Client: The target is a DUF2508 family protein from Evtepia, possibly just one domain of it: MAKSSPPTQAQSLRRHLEETSRDLAAAQAGFDQTADRDLLEYYLYEISALRAKHTYLLRQMKSLETEATS

The starting nanobody, numbered sequentially along its chain, is: QVQLQESGGGLVQPGGSLRLSCAASGSILSYNLLGWYRQAPGKQREQVATIGSRSKTNYADSVKGRFTISRDNAKNTVYLQMNSLKPEDTAVYYCNAFRATRRGRRDDSWGQGTQVTVSS

Folding the sequences together gives this model.
């Protein structure tokens, strides 16, 4: 039970992943509900950025799990 | 991707009315945004009116209160009711159907346009 315990780092990554997932859902809702073409285009860029961030965070979580087992 | 065909354009006196129709070759339910755009000679194409899948609408300031966009999903048709027409409304009017996926694929379908001329 070392102080550099994986739960603190893992807890931080899980929190950021959850926040990113909520932001993505909100952006998707905005995309689905607007009638403004320029705002639709904005949401497409925001969704793309959030998907990239989500993928990055997921890889960090998986890397943390893999290192713990190797 | 649907094919779109506009109708209802023509010559009208200032203050008059026209109703434009845009018939789609298939279901319009898969499109996120349906709309009318117009282009006058020598000008850029501009948005006139749009309607979303949840029937939320957006209008150019120059047409608010005079134009009304609507849709009939059963007939796969979008309408533009144009009232109190002015000479500055003279343009070719284009129907557009726009969709995009969460993964960023974009798909625009455009009609060939219908001429509206408001002559004093």
């Amino acid at each position: 039970m070392a102080k550099s315990s994986p739960p603190t780092q893992a807890q931080s990554l899980r929190r950021h992943l959850e926040e990113t997932s909520r932001d993505l859902a909100a952006a998707q809702a905005g995309f689905d509900q607007t009638a403004d073409r320029d705002l639709l285009e904005y949401y497409l860029y925001e969704i793309s950025a959030l998907r990239a961030k989500h993928t990055y965070l997921l890889r960090q979580m998986k890397s943390l799990e893999t290192e713990a087992t190797s | 991707q649907v094919q779109l065909q506009e109708s209802g354009g023509g010559l009208v006196q200032p203050g008059g009315s026209l109703r434009l129709s845009c018939a789609a070759s298939g279901s319009i339910l898969s499109y996120n945004l349906l709309g009318w755009y117009r282009q006058a000679p020598g000008k850029q194409r501009e948005q006139v009116a749009t309607i979303g899948s949840r029937s939320k609408t957006n209008y150019a300031d120059s047409v608010k209160g005079r134009f009304t966009i609507s849709r009939d999903n059963a007939k796969n048709t979008v309408y533009l009711q144009m009232n109190s027409l002015k000479p500055e409304d003279t343009a070719v009017y284009y129907c557009n159907a726009f969709r995009a996926t969460r993964r960023g694929r974009r798909d625009d379908s455009w009609g060939q346009g219908t001429q509206v001329t408001v002559s004093s």

Consultant: All structures and binding changes here are model predictions rather than observations.

Client: The first round is R105I, in the binder's CDR3, where Arg105 has no stable contact with the target. What happens?

Consultant: Predicted binding is essentially unchanged, so the starting design remains the parent, the best so far. The variant's placement is too uncertain to say what the isoleucine touches.

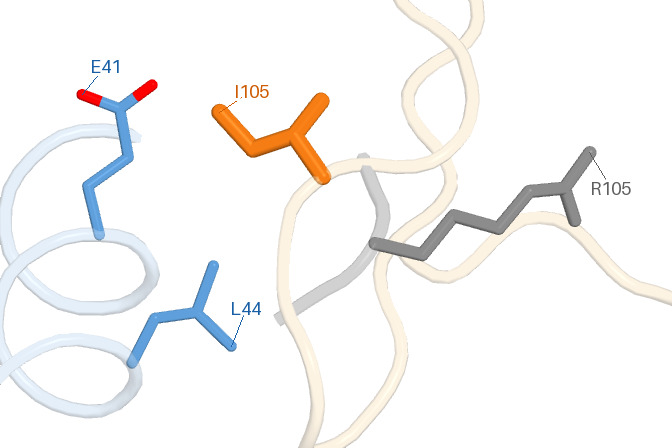
R105I near target Glu41 and Leu44, with the old side chain gray, the new one orange and target residues blue. Each close-up shows one of several predicted models, with close polar atoms joined by dashes; the description keeps to bonds found in a majority of the models.

Client: What about L33N in CDR1? Leu33 rests against target Ala35, Arg37 and Leu40.

Consultant: Computed binding goes down, and we keep the leucine. No reliable pose emerges, but a polar amide may cover that largely nonpolar patch less well in this parent.

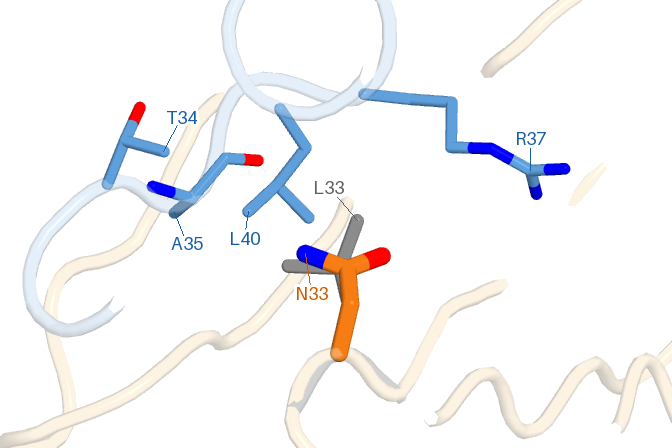
L33N overlaid on the parent's pose, with target Ala35, Arg37 and Leu40.

Client: Next come R54Y, F98M and R102Y together. Arg54 in CDR2 grazes target Asp32. In CDR3, Phe98 lies against target Arg37 and Leu40, and Arg102 against target Gln28.

Consultant: The combination is expected to reduce affinity and is dropped. Without a dependable structure or separate variants, I can't blame any one mutation.

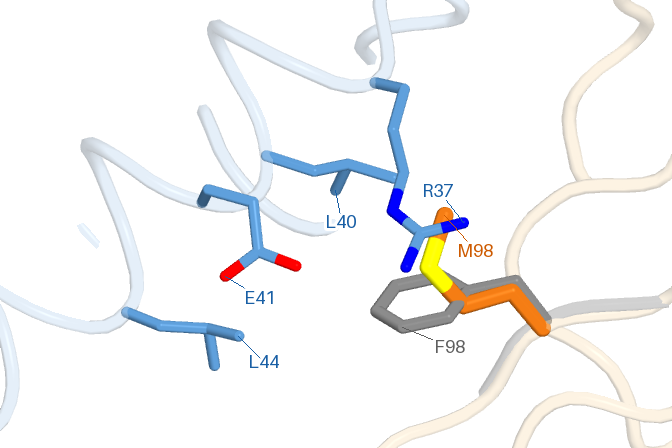
F98M overlaid on the parent's pose, with target Arg37, Leu40, Glu41 and Leu44.

Client: And K56R? Lys56, in CDR2, contacts target Ala35.

Consultant: It is predicted to be tolerated, without displacing the parent. The arginine leans on target Gln33 instead, and binder Arg102 gains a salt bridge to target Asp32. Exchanging one long, positive side chain for another seems to matter little here.

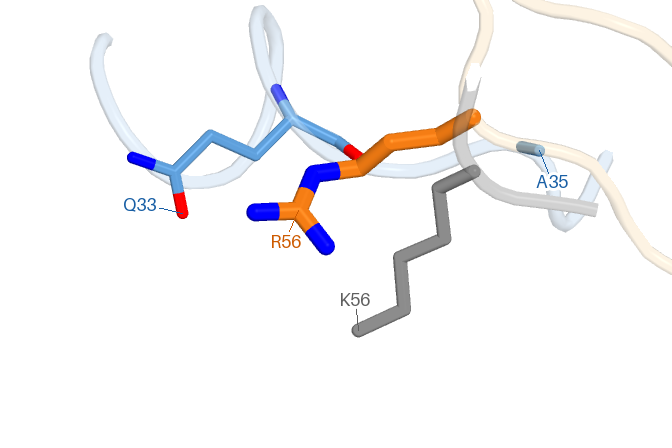
K56R with target Gln33 and Ala35.

Client: Now T57M, F98L and R106N. Thr57 in CDR2 brushes target Ala35, and Phe98 covers target Arg37 and Leu40. Arg106 in CDR3 forms a salt bridge with target Glu41 and touches target Leu44.

Consultant: This variant is inferior by the score, so the parent stands. Its pose is unresolved. Losing an aromatic ring or a charge pair could be responsible, but the effects can't be separated.

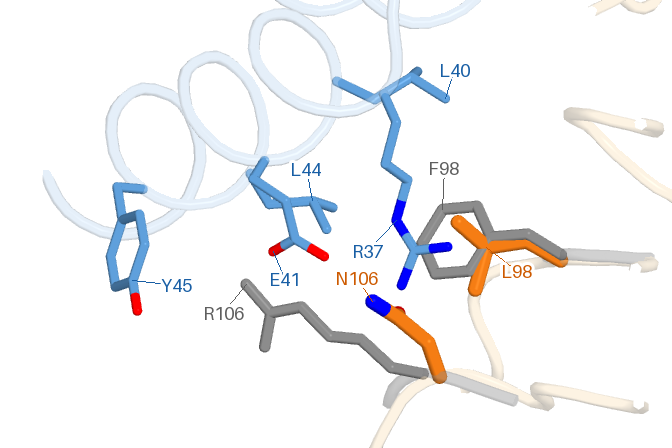
F98L and R106N overlaid on the parent's pose, with target Arg37, Leu40, Glu41 and Leu44.

Client: How does N32S fare? The binder's Asn32, in CDR1, sits against target Phe31.

Consultant: Predicted binding stays about level, and the mutation isn't kept. Serine touches target Phe31 and Leu40. Binder Phe98 gains contact with target Glu41, while binder Arg106 leaves target Leu44. Either small polar residue appears adequate.

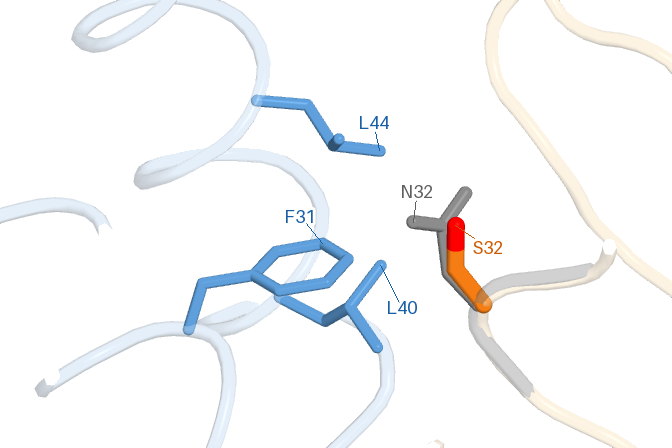
N32S with target Phe31, Leu40 and Leu44, the parent overlaid on the variant's pose.

Client: What does R102Y do alone, replacing the arginine that touches target Gln28?

Consultant: It is expected to enhance affinity, and this becomes the parent. Tyrosine keeps the contact with target Gln28 and adds target Phe31 and Ile47. Its broad ring probably suits these hydrophobic helix residues better than a flexible, charged chain does.

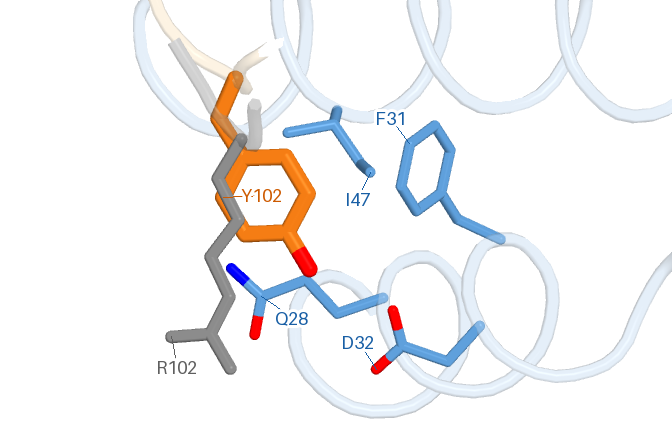
R102Y with target Gln28, Phe31, Asp32 and Ile47.

Client: Then L33R, F98S and Y102I. Leu33 meets target Ala35, Arg37 and Leu40; Phe98 meets target Arg37 and Leu40; Tyr102 meets target Gln28, Phe31 and Ile47.

Consultant: Computed binding goes down sharply, and the set is discarded. There is no trustworthy pose. Removing both rings while putting a positive charge near target Arg37 could all contribute.

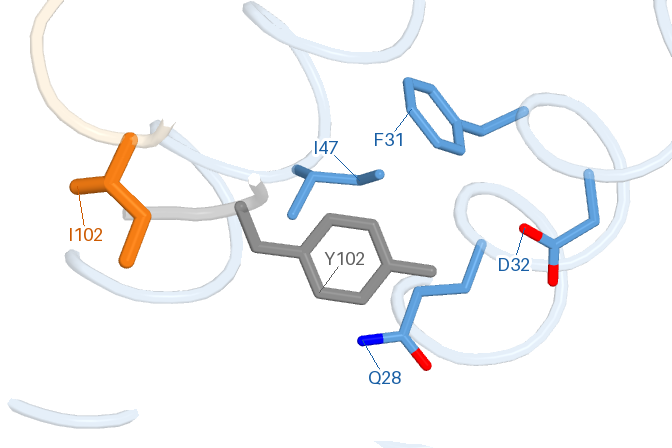
Y102I overlaid on the parent's pose, with target Gln28, Phe31, Asp32 and Ile47.

Client: What of A100S in CDR3, where Ala100 touches target Leu44?

Consultant: That is predicted to be damaging, so alanine stays. The variant's placement is uncertain, but its hydroxyl may lack a hydrogen-bond partner on this nonpolar surface.

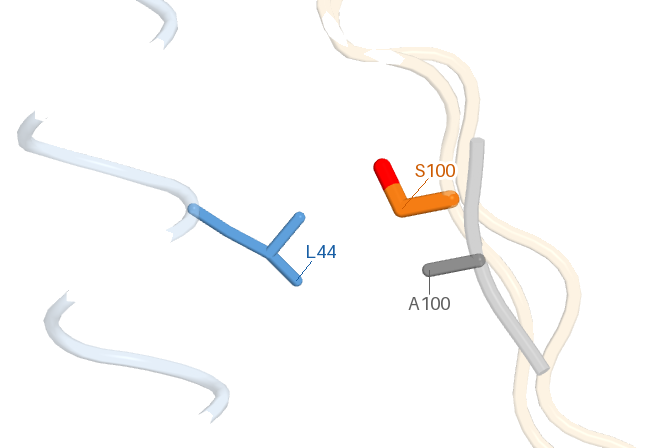
A100S with target Leu44.

Client: And T57L, at the threonine that brushes target Ala35?

Consultant: Predicted binding is about the same, and the parent is retained. Leucine also only skims target Ala35, suggesting a peripheral position. Elsewhere, binder Gln47 and Asn96 gain hydrogen bonds to target Arg37, binder Phe98 reaches target Leu44, and binder Lys56 leaves target Ala35, with no net benefit.

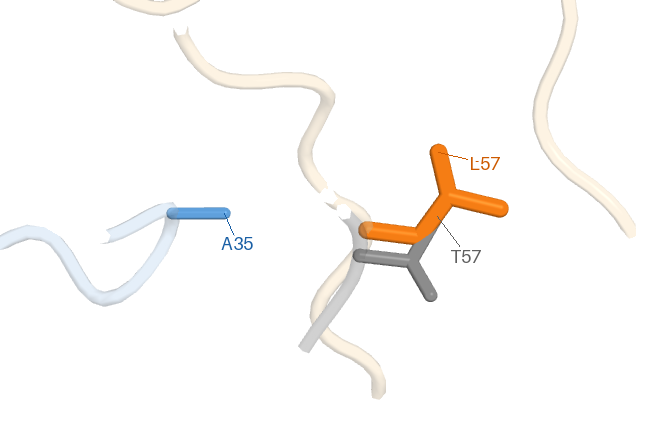
T57L with target Ala35.

Client: Next are R54F and N58F, both in CDR2. Arg54 has no consistent contact in this parent, while Asn58 lies against target Ala35 and Asp36.

Consultant: The pair is superior by the score, and both carry forward. Phe58 covers those same target loop residues, while Phe54 just grazes target Asp32. Binder Gln47, in the framework, settles against target Arg37 and hydrogen-bonds to its backbone, and binder Lys56 shifts from target Ala35 to Gln33. A larger ring may cover the loop better, though neither mutation is tested alone.

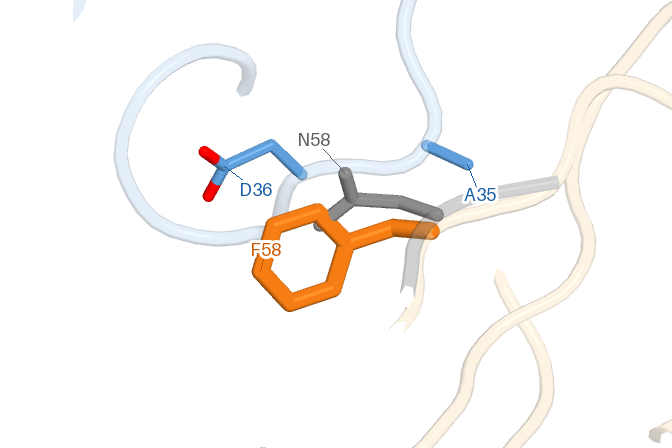
N58F with target Ala35 and Asp36.

Client: What about F58V, Y102R and R106V? Phe58 covers target Ala35 and Asp36, Tyr102 covers target Gln28, Phe31 and Ile47, and Arg106 pairs with target Glu41.

Consultant: Predicted binding is greatly reduced, so none is kept. The model can't place this variant reliably. Restoring Arg102 undoes an earlier gain and probably contributes, but the other mutations may too.

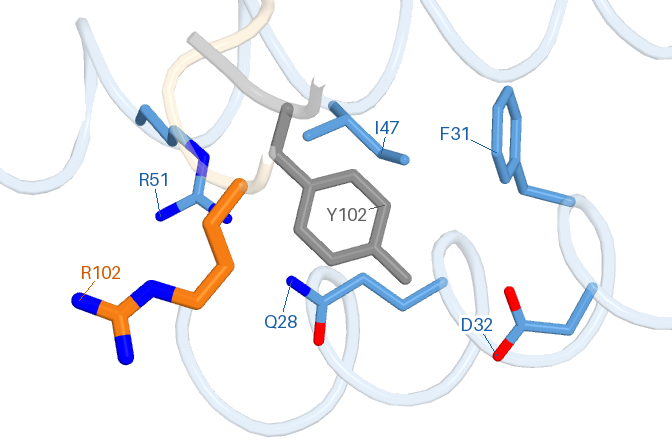
Y102R with target Gln28, Phe31, Asp32, Ile47 and Arg51.

Client: And S53N in CDR2? Ser53 makes only glancing contact with target Asp32.

Consultant: The mutation is predicted to be tolerated, and the parent stays as it is. Asparagine's contact with target Asp32 is just as marginal, which may explain the lack of effect.

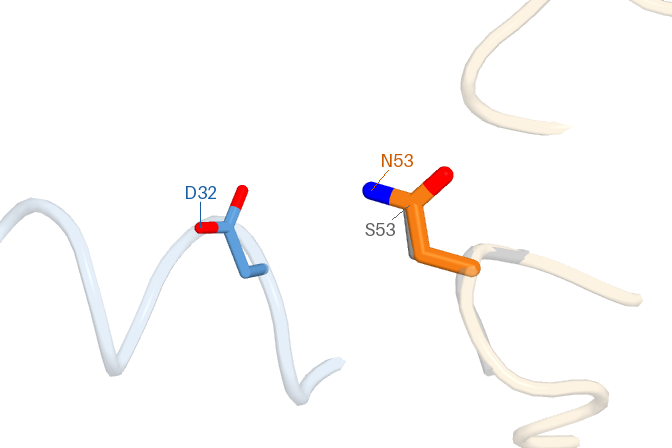
S53N with target Asp32.

Client: R105I comes up again, on the current parent. Arg105 still has no stable partner on the target.

Consultant: This time computed binding goes up, and Ile105 is adopted. It lightly touches target Glu41 and Leu44. Binder Ala100 gains contact with target Phe31, and binder Tyr102 with target Asp32. Binder Lys56 leaves target Gln33, and binder Arg106 loses its salt bridge to target Glu41. Isoleucine may help CDR3 settle against the helix, but the earlier neutral result suggests this depends on the intervening mutations.

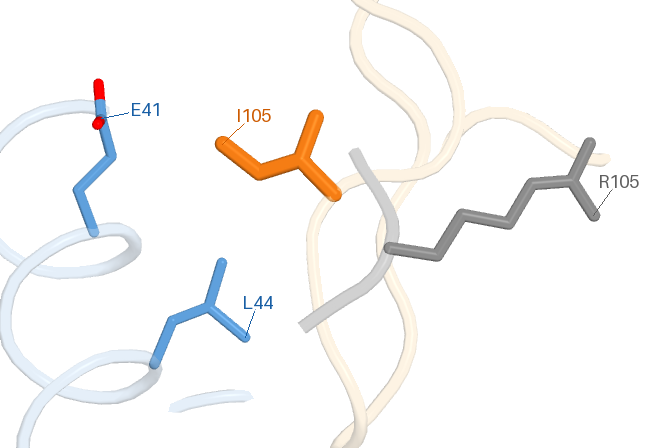
R105I with target Glu41 and Leu44.

Client: How about Y102I alone? Tyr102 now spans target Gln28, Phe31, Asp32 and Ile47, and hydrogen-bonds to that aspartate.

Consultant: It is expected to reduce affinity greatly, so tyrosine remains. Isoleucine reaches only target Ile47. Binder Gln47 also loses a hydrogen bond to target Asp36, and binder Arg103 loses its packing against target Arg51. Hydrophobicity alone seems insufficient: tyrosine offers reach, a flat face and a hydroxyl.

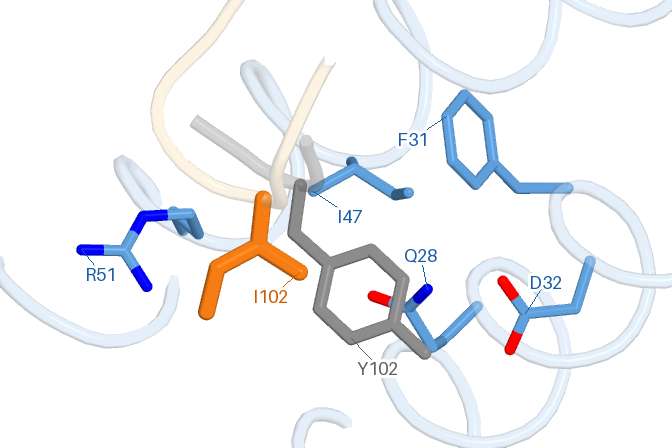
Y102I with target Gln28, Phe31, Asp32, Ile47 and Arg51.

Client: And F98E, replacing the ring that lies on target Arg37 and Leu40?

Consultant: By the score it is far inferior, and Phe98 stays. Glutamate forms a salt bridge with target Arg37 but abandons target Leu40. That arginine loses its hydrogen bond to binder Asn96 and its salt bridge to binder Asp108, while binder Phe54 gains contact with target Asp32. The new charge probably just displaces existing partners while sacrificing nonpolar packing.

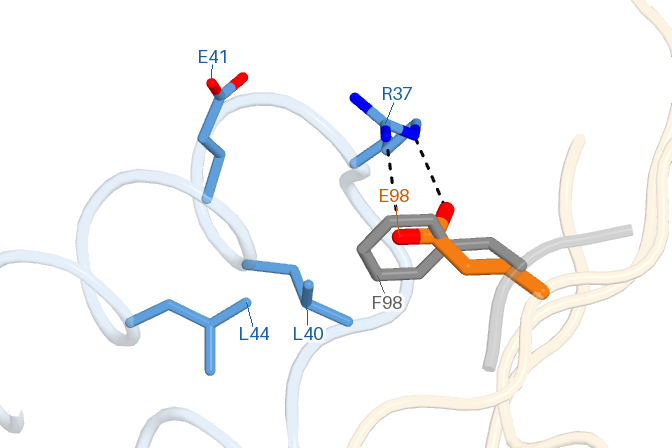
F98E with target Arg37, Leu40, Glu41 and Leu44.

Client: Now L33N with T50A and I51L in CDR2. Leu33 contacts target Ala35 and Arg37, Thr50 hydrogen-bonds to the backbone of target Ala35, and Ile51 has no lasting contact.

Consultant: Together they are predicted to be advantageous, and all are kept. Ala50 nestles against target Ala35, Leu51 skims it, and Asn33 grazes target Leu40. Binder Gln47 now hydrogen-bonds to the backbone of target Ala35, giving up its bond to target Asp36 and its packing on target Arg37. Binder Phe54 meets target Asp32, and binder Lys56 hydrogen-bonds to target Gln33.

Smaller side chains may let the target loop reseat, but no single mutation can take the credit. L33N alone lowered computed binding in the starting design, so its surroundings appear to matter.

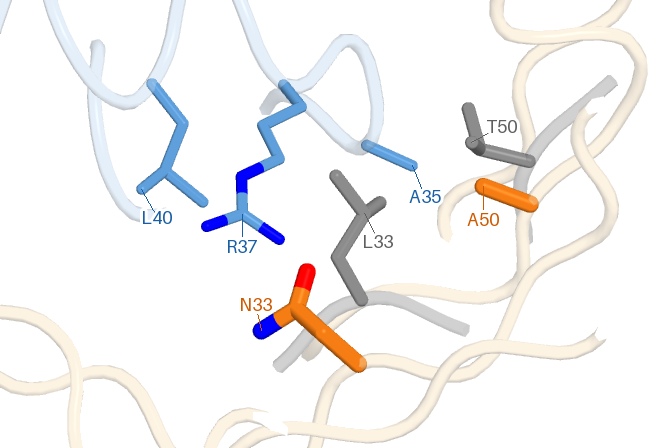
L33N and T50A with target Ala35, Arg37 and Leu40.

Client: Which design is best overall?

Consultant: That last one, carrying L33N, T50A, I51L, R54F, N58F, R102Y and R105I. Its predicted binding is far better than the starting design's, and its interface is modelled with confidence: QVQLQESGGGLVQPGGSLRLSCAASGSILSYNNLGWYRQAPGKQREQVAALGSFSKTFYADSVKGRFTISRDNAKNTVYLQMNSLKPEDTAVYYCNAFRATYRGIRDDSWGQGTQVTVSS

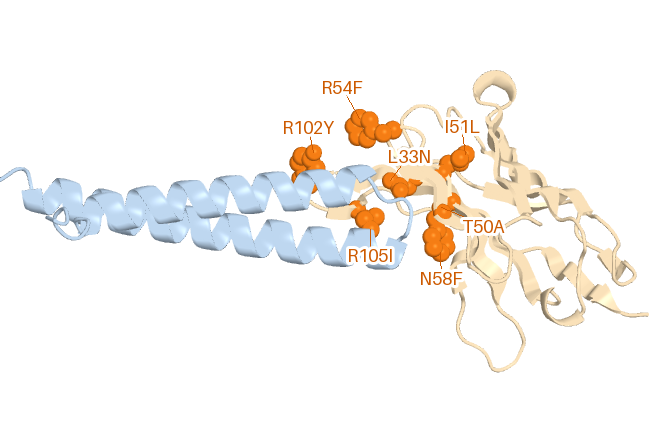
The whole final complex, with the target pale blue, the binder pale orange and the side chains that differ from the start as orange spheres.

Client: So what does this target want from a binder?

Consultant: The predictions favor aromatic and nonpolar CDR3 side chains against the target's helices. The clearest cases are Tyr102, which spans target Gln28, Phe31, Asp32 and Ile47 and hydrogen-bonds to the aspartate, and Phe98, which covers target Arg37 and Leu40. They also favor a small, nonpolar Ala100, ending up beside target Phe31, and, in the later background, Ile105 against target Leu40, Glu41 and Leu44.

Around the target's loop, the favored design puts Phe58 on target Ala35 and Asp36, a small Ala50 on target Ala35, and Phe54 on target Asp32, though these all arrive in combinations. Polar partners complete the modelled interface: binder Gln47 bonds to the target backbone, and binder Asn96 and Asp108 engage target Arg37. Binder positions 32, 53, 56 and 57 tolerate the substitutions tried.

The predictions argue against isoleucine or arginine at binder position 102, serine at 100, and trading the ring at 98 for a charge, even one that makes a salt bridge. They also suggest judging mutations at 33 and 105 afresh in each parent.